# A minibinder at the surface of an IclR-type helix-turn-helix protein

The target was an HTH iclR-type domain-containing protein from a Gammaproteobacteria bacterium, and the sequence used may represent a single domain of it.

Target sequence: MSTLDRLMHKKRAIPANATFRLTQEGTEKLQDFGTDAKSRILSALETHGTCGVTEIAQASNLSRGKVERLLPALVASGYVQYRSPSTSGVEEE

Starting minibinder, 89 residues long: DDLPFDLSEPGPLSLRMLSFFARLLERATRAAKRGDLAELRRIMRNILRFRKRMDNNEFSMYMRHYFDNMPEEARRRSSAVAEEALDAQ

Folding the sequences together gives this model.
Amino acid sequence: MSTLDRLMHKKRAIPANATFRLTQEGTEKLQDFGTDAKSRILSALETHGTCGVTEIAQASNLSRGKVERLLPALVASGYVQYRSPSTSGVEEE
Amino acid sequence: DDLPFDLSEPGPLSLRMLSFFARLLERATRAAKRGDLAELRRIMRNILRFRKRMDNNEFSMYMRHYFDNMPEEARRRSSAVAEEALDAQ
């Protein structure tokens, strides 16, 4: 059993209902990435606000798999914030 | 004075705390590259404190990035220190 497995219960997949949003740092970084896949993910989040992997993939014109591989780096770098599926936006009528 | 806030309090982590956590991992990467095991052990204990307060999927995104973004020797040091810290729990 690897160190990563011990830390994470062997999970590598992002939950289907997880959502993500830009941080302030991510908005600022958007200009530095150009037009690569990471920049397209940030642009998708800027346009759509908080959204999930499927929505990001559609908006960025990337496969879901590629989005799933790139999001961890964006979250870890502080450009994207993971949102727990149980705590979406709370503004209610 | 490693943490400017108190992780022993319950509740979700703020954006400021998550930003600090990301920077803490950058420090851990540099410590692992330099072979500074005392610093790396100190940081790893704090990482495991954050783990207790984070969604498991969120934590795994940070840790996967951390382990993927360092040279093999630094990764081995980080793994050994993480295993040591996990064994101490």

The site had three parts. Near the target's N terminus, a helix presented T3, the positively charged R6 and the hydrophobic L4, L7 and M8. A basic loop followed, running through H9, K10, K11 and R12 toward I14 and P15. The third part was a largely nonpolar patch, made of P72, A73, V75 and A76 on a helix and F20 and Y82 on strands.

The binder laid its third helix across all three parts. Its second and fourth helices met the target's N-terminal helix, and its first helix touched target Q81. All structures and effects described here were predicted by computation and judged at the binding interface, and none was measured. Each design made one replacement in the running best, which at first was the starting sequence.

## Along the target's N-terminal helix

The first design carried S60M, in the binder's third helix, where the small serine had rested against target M8. The replacement was expected to hurt. The variant could not be placed reliably on the target, so the methionine's contacts were unknown. One possible reading is that a long side chain needed more room than this closely packed spot offered. Serine stayed.

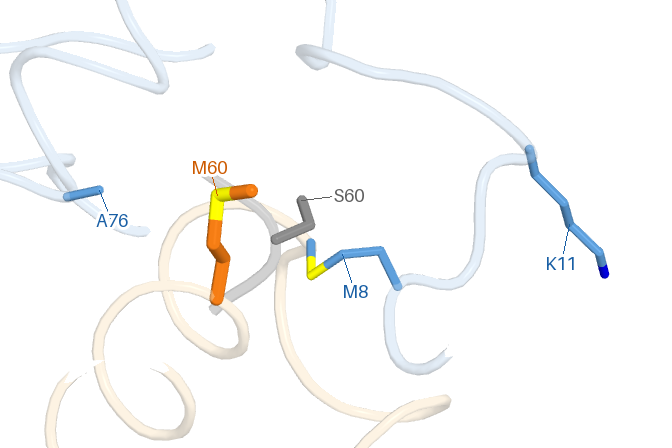
S60M near target M8, K11 and A76, with the old side chain in gray, the new one in orange and the target's residues in blue. Here and below, any dashes link polar atoms that lie close in one sampled model; the discussion ignores those that don't recur across predictions.

In the binder's fourth helix, S79L replaced a serine that touched target T3. This was a predicted gain, and the design became the running best. Leucine kept the contact with T3 and also reached target L4. Elsewhere, binder M63 met target M8, while binder E83 gave up its hydrogen bond to T3 and its packing against R6. Leucine suits a helix and can cover a neighbouring hydrophobic side chain, which may have outweighed those losses.

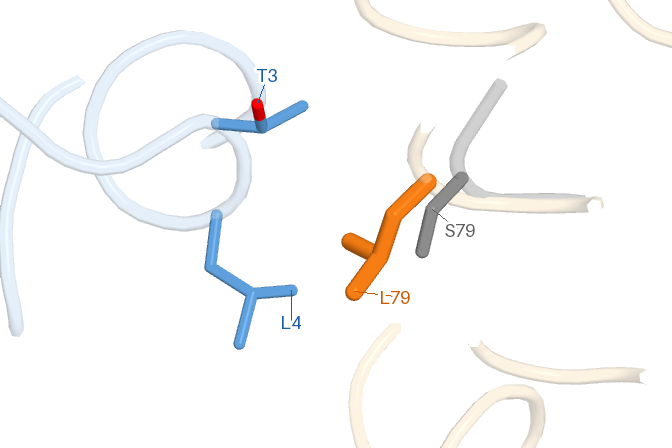
S79L beside target T3 and L4.

## Facing the basic loop

N56H changed the start of the binder's third helix, where asparagine lay against target H9. It was predicted to be tolerated, with no real difference either way, and the running best kept its asparagine. The histidine found no consistent partner on the target, suggesting that the original contact with H9 contributed little in this setting.

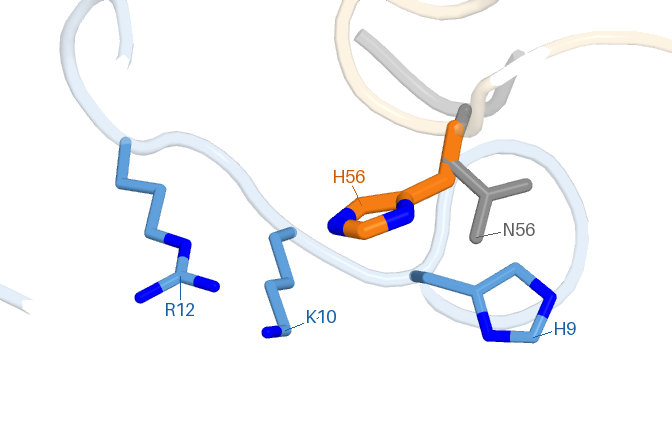
N56H with target loop residues H9, K10 and R12.

One position along, N57D put a negative charge on a binder side chain that had touched target R12 and P15. The result was a large predicted loss, and the replacement was dropped. No dependable pose emerged to explain it. Aspartate is nearly the same shape as asparagine, so the charge or the missing amide hydrogen-bond donor was a likelier cause than size.

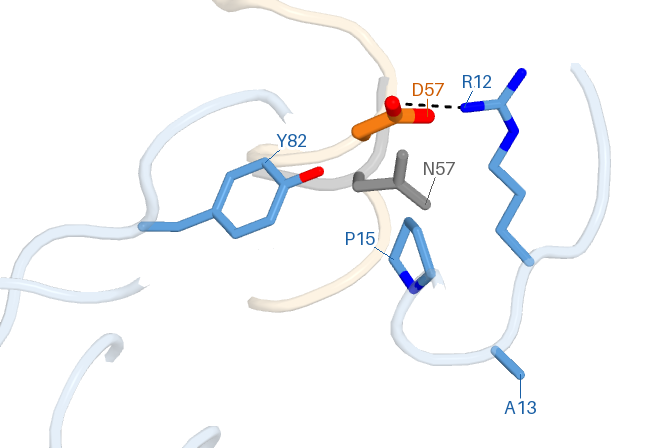
N57D among target R12, A13, P15 and Y82.

## The third helix and its surroundings

Farther along the binder's third helix, F67I replaced an aromatic ring that sat against target L4 and L7. It was predicted to be advantageous and joined S79L in the running best. The isoleucine only grazed L4, but binder S60 gained a hydrogen bond to the backbone of target M8, and binder L15 reached target T23. Since position 67 itself made less contact, the smaller side chain may have helped by letting the rest of the binder settle more closely.

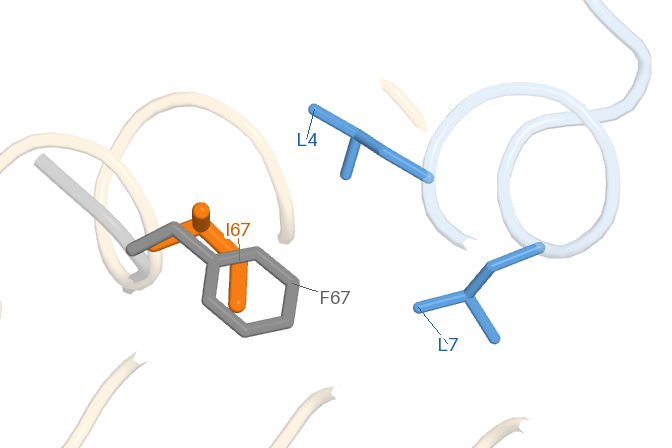
F67I next to target L4 and L7.

Y62F removed the hydroxyl from a third-helix tyrosine that lay on target V75 and A76. This was expected to hurt badly, so tyrosine was retained. The variant's placement on the target was uncertain, and the earlier contacts did not explain the loss, because the hydroxyl had shown no hydrogen bond to the target. It may have mattered for the binder's own structure or for keeping a polar tip toward solvent.

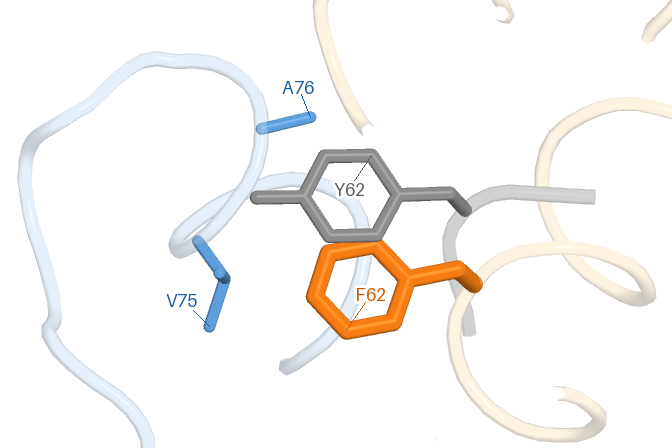
Y62F against target V75 and A76.

The next design returned to N57D, now with F67I present and the binder's asparagine touching target P15 and Y82. It was predicted to be severely damaging and was not kept. Aspartate preserved both contacts and even formed a salt bridge with target K11, but binder N56 lost its hydrogen bond to target H9. A salt bridge to a flexible lysine often contributes little, and here it perhaps failed to repay the cost of holding a charge against proline and an aromatic ring.

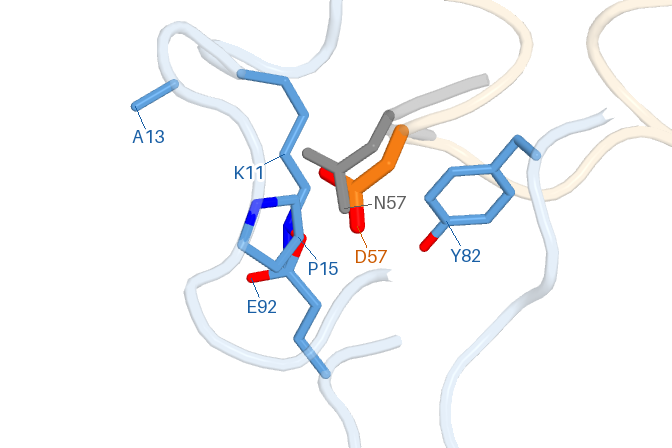
N57D with target K11, A13, P15, Y82 and E92.

A22V enlarged an alanine in the binder's first helix that just brushed target A76. A large predicted loss followed, and alanine stayed. Valine made no lasting contact with the target. In the third helix, binder H65 lost its contact with target A73, while binder M63 gained one with target L7. Valine is branched close to the backbone and less comfortable in a helix than alanine, so it may have disturbed how the binder's helices fitted together.

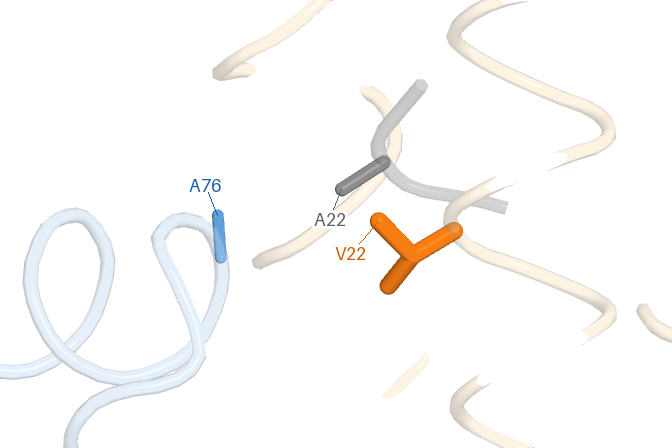
A22V near target A76.

## From the basic loop to target L7

N56H was then made in the running best that carried S79L and F67I. Here the binder's asparagine both touched target H9 and formed a hydrogen bond with it. The replacement was expected to help, and this design became the running best. Histidine lay against H9 and K11 without that hydrogen bond. Binder R51 also lost a hydrogen bond to H9, and binder M63 moved off target M8.

The ring may have offered the loop a broader surface to rest on. This design differed from the earlier N56H design only by F67I, which suggests that the value of histidine depended on how the rest of the helix was seated.

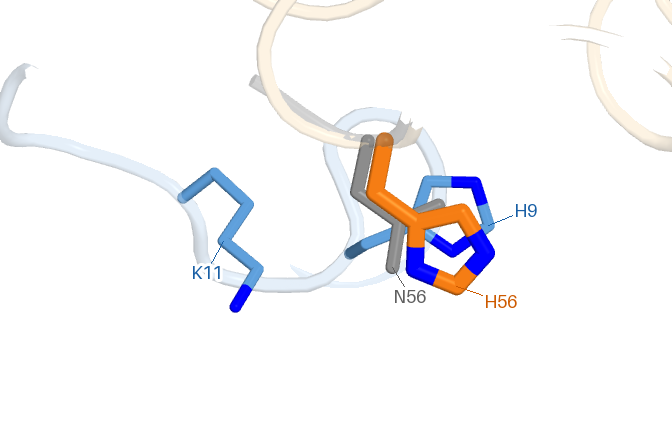
N56H alongside target H9 and K11.

In the binder's fourth helix, S78F put a large ring in place of a serine that had no regular contact with the target. The prediction was essentially unchanged, and the replacement was not carried forward. Phenylalanine made only glancing contact with target L7, and binder M63 again touched target M8. The position seemed to have room for bulk but to lie too far out to bury much of it.

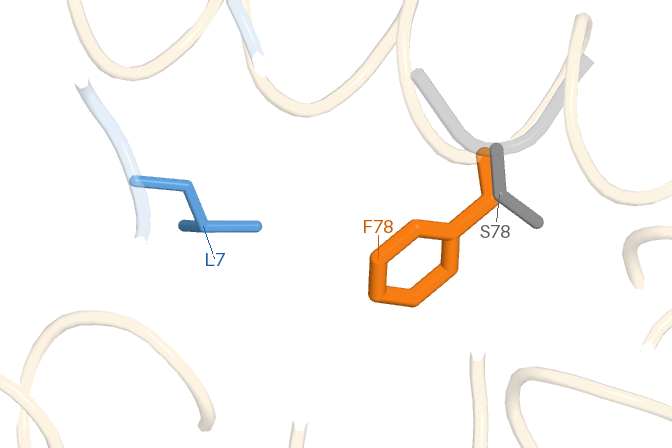
S78F near target L7.

## The nonpolar patch

M61Y replaced a third-helix methionine that nestled among target I14, F20, P72 and Y82. It was predicted to be highly damaging, and methionine remained. The complex could not be modelled with confidence, so any explanation was tentative. Methionine can bend to follow an irregular hollow, whereas tyrosine brings a wide, rigid ring and a polar hydroxyl that probably fitted this one poorly.

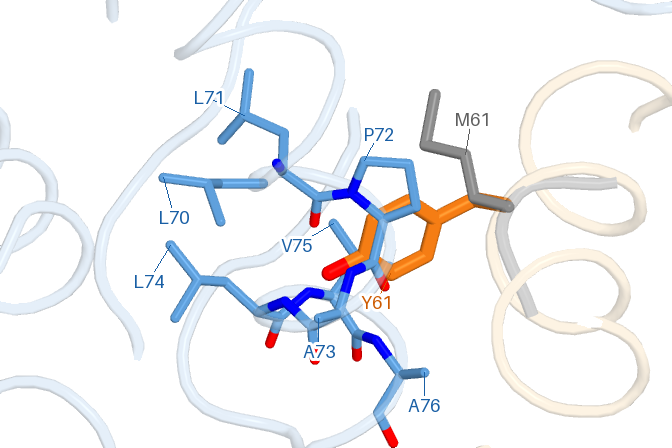
M61Y, with the variant laid onto the earlier design's pose, beside target L70, L71, P72, A73, L74, V75 and A76.

## The end of the target's N-terminal helix

R51H altered the binder's second helix. The arginine had formed hydrogen bonds to the backbone of target R6 and L7 while lying against L7 and H9. The outcome was a large predicted loss. Histidine held on to the packing with L7 alone, and other contacts fell away too: binder S60 with target M8, binder L79 with target T3, and binder L86 with target R6. Backbone carbonyls near the end of a helix are good partners for arginine, and histidine was probably too short to reach them.

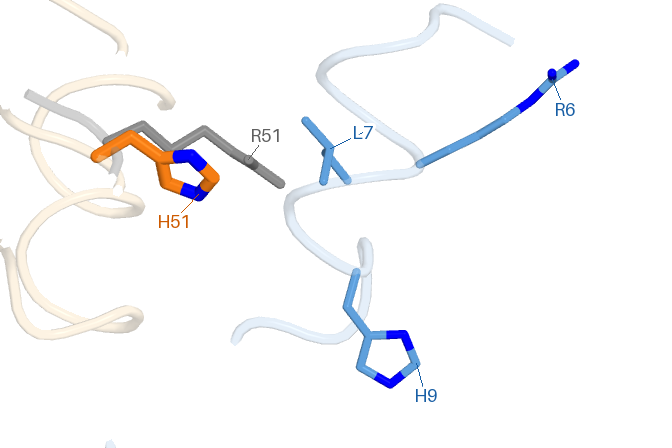
R51H with target R6, L7 and H9.

R51L exchanged the same arginine, with the same backbone bonds and packing, for a purely hydrophobic residue. This too was expected to hurt greatly, and no trustworthy pose was obtained. A leucine side chain cannot donate hydrogen bonds at all. Together, the two variants suggested that the position depended on arginine's combination of reach, positive charge and donor groups. The running best kept R51.

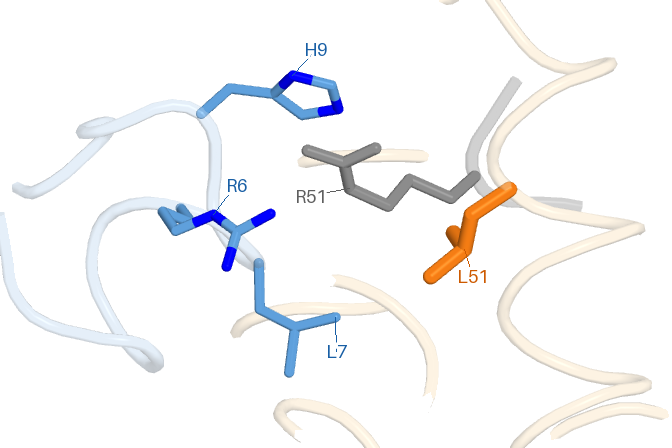
R51L, with the variant laid onto the earlier design's pose, near target R6, L7 and H9.

Back in the binder's third helix, F59L shrank a phenylalanine that rested on target L7. The predicted loss was large, and the ring was kept. Leucine merely skimmed L7, M8 and H9. Binder S60 lost both its packing and its backbone hydrogen bond with M8, although binder M61 gained contact with target V75 and binder M63 with M8. The ring probably supplied firm packing that also held its neighbour in place, something several light contacts could not replace.

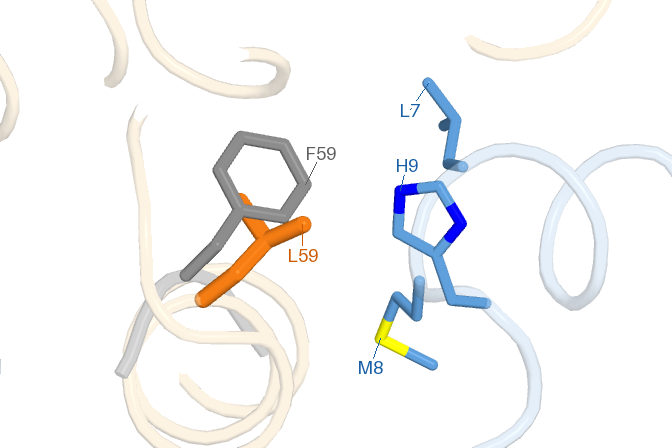
F59L beside target L7, M8 and H9.

## Polar contacts at target Y82 and the basic loop

D55N removed the charge from a residue in the binder loop leading into the third helix. The aspartate had lain against target Y82 and formed a hydrogen bond with it. The replacement was predicted to be damaging and was set aside. Asparagine still touched Y82 but lost the bond. Binder S60 also lost its bond to the backbone of target M8, while binder R51 gained one to target H9. A carboxylate accepts a hydrogen bond from a tyrosine hydroxyl more strongly than an amide does, which could account for the difference.

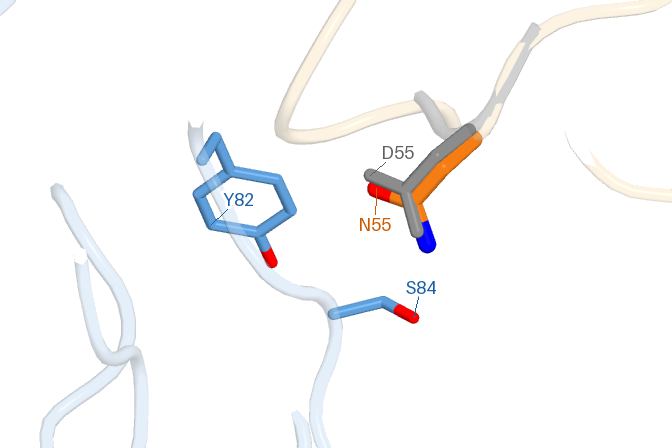
D55N next to target Y82 and S84.

R64W replaced a third-helix arginine that donated a hydrogen bond to the backbone of target R12. It was expected to hurt substantially, and arginine stayed. Tryptophan spread across target L4, M8, K10 and K11 and bonded to the backbone of H9. Binder H56 and M63 gained contact with M8, and binder M61 with target V75. However, the bond to R12 was gone, binder S60 lost its hold on M8, and binder R51 no longer lay against H9. The bulky ring seemed to win its new contacts by displacing more valuable ones.

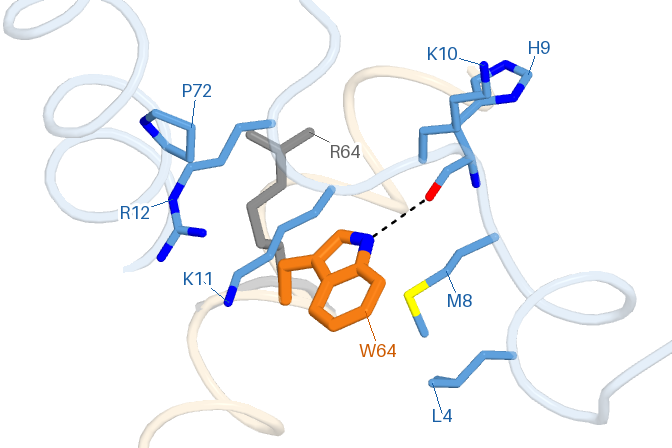
R64W among target L4, M8, H9, K10, K11, R12 and P72.

N57D was also made with histidine at binder position 56, in a running best whose N57 touched target K11, P15 and Y82. Once more it brought a large predicted loss and was discarded. Aspartate kept the same neighbours, this time without a salt bridge. Binder M63 gained contact with target M8, and binder D55 lost its hydrogen bond to Y82. The details varied among the N57D designs while the outcome held, pointing to a shared cause such as a partly buried negative charge close to the binder's own D55 and E58.

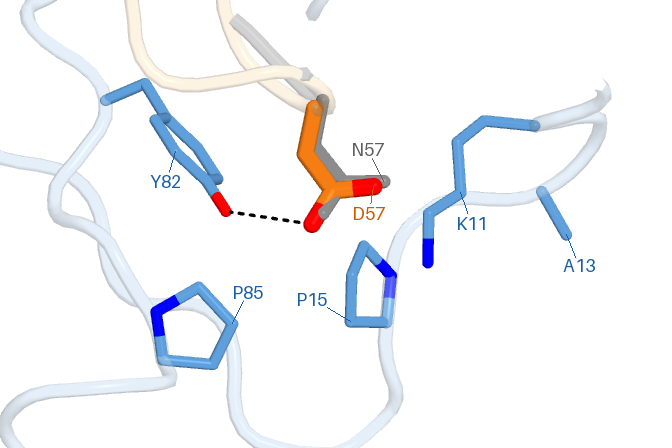
N57D with target K11, A13, P15, Y82 and P85.

## The interface as a whole

The best design overall carried N56H/F67I/S79L. It represented a large predicted gain over the start, and its interface was modelled with confidence.

Final sequence: DDLPFDLSEPGPLSLRMLSFFARLLERATRAAKRGDLAELRRIMRNILRFRKRMDHNEFSMYMRHYIDNMPEEARRRSLAVAEEALDAQ

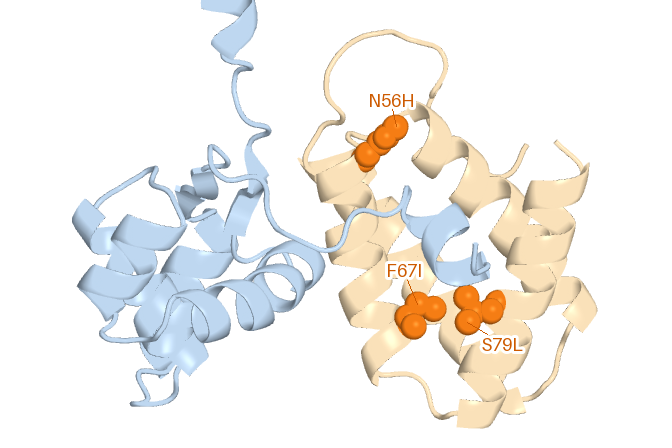
The whole final complex, with the target in pale blue, the binder in pale orange and the side chains that differ from the start as orange spheres.

Against this target, the predictions favored hydrophobic side chains sized to their sites. On the target's N-terminal helix, that meant leucine at binder position 79, phenylalanine at 59 and isoleucine in preference to phenylalanine at 67. On the nonpolar patch, it meant a flexible methionine at 61 and a tyrosine, hydroxyl included, at 62.

Around that packing, they favored particular polar residues on the binder: arginines at 51 and 64 and a small serine at 60 to bond with the target's backbone, aspartate at 55 to bond with target Y82, and a neutral asparagine at 57. Histidine at 56 was favored once I67 was present.

The predictions argued against a negative charge at binder position 57, despite the basic loop nearby, and against bulkier residues at 22, 60, 61 and 64 or shorter ones at 51 and 59. They also gave no reward to extra contacts that came at the expense of the hydrogen bonds from binder R51, S60 and R64 to the target's backbone.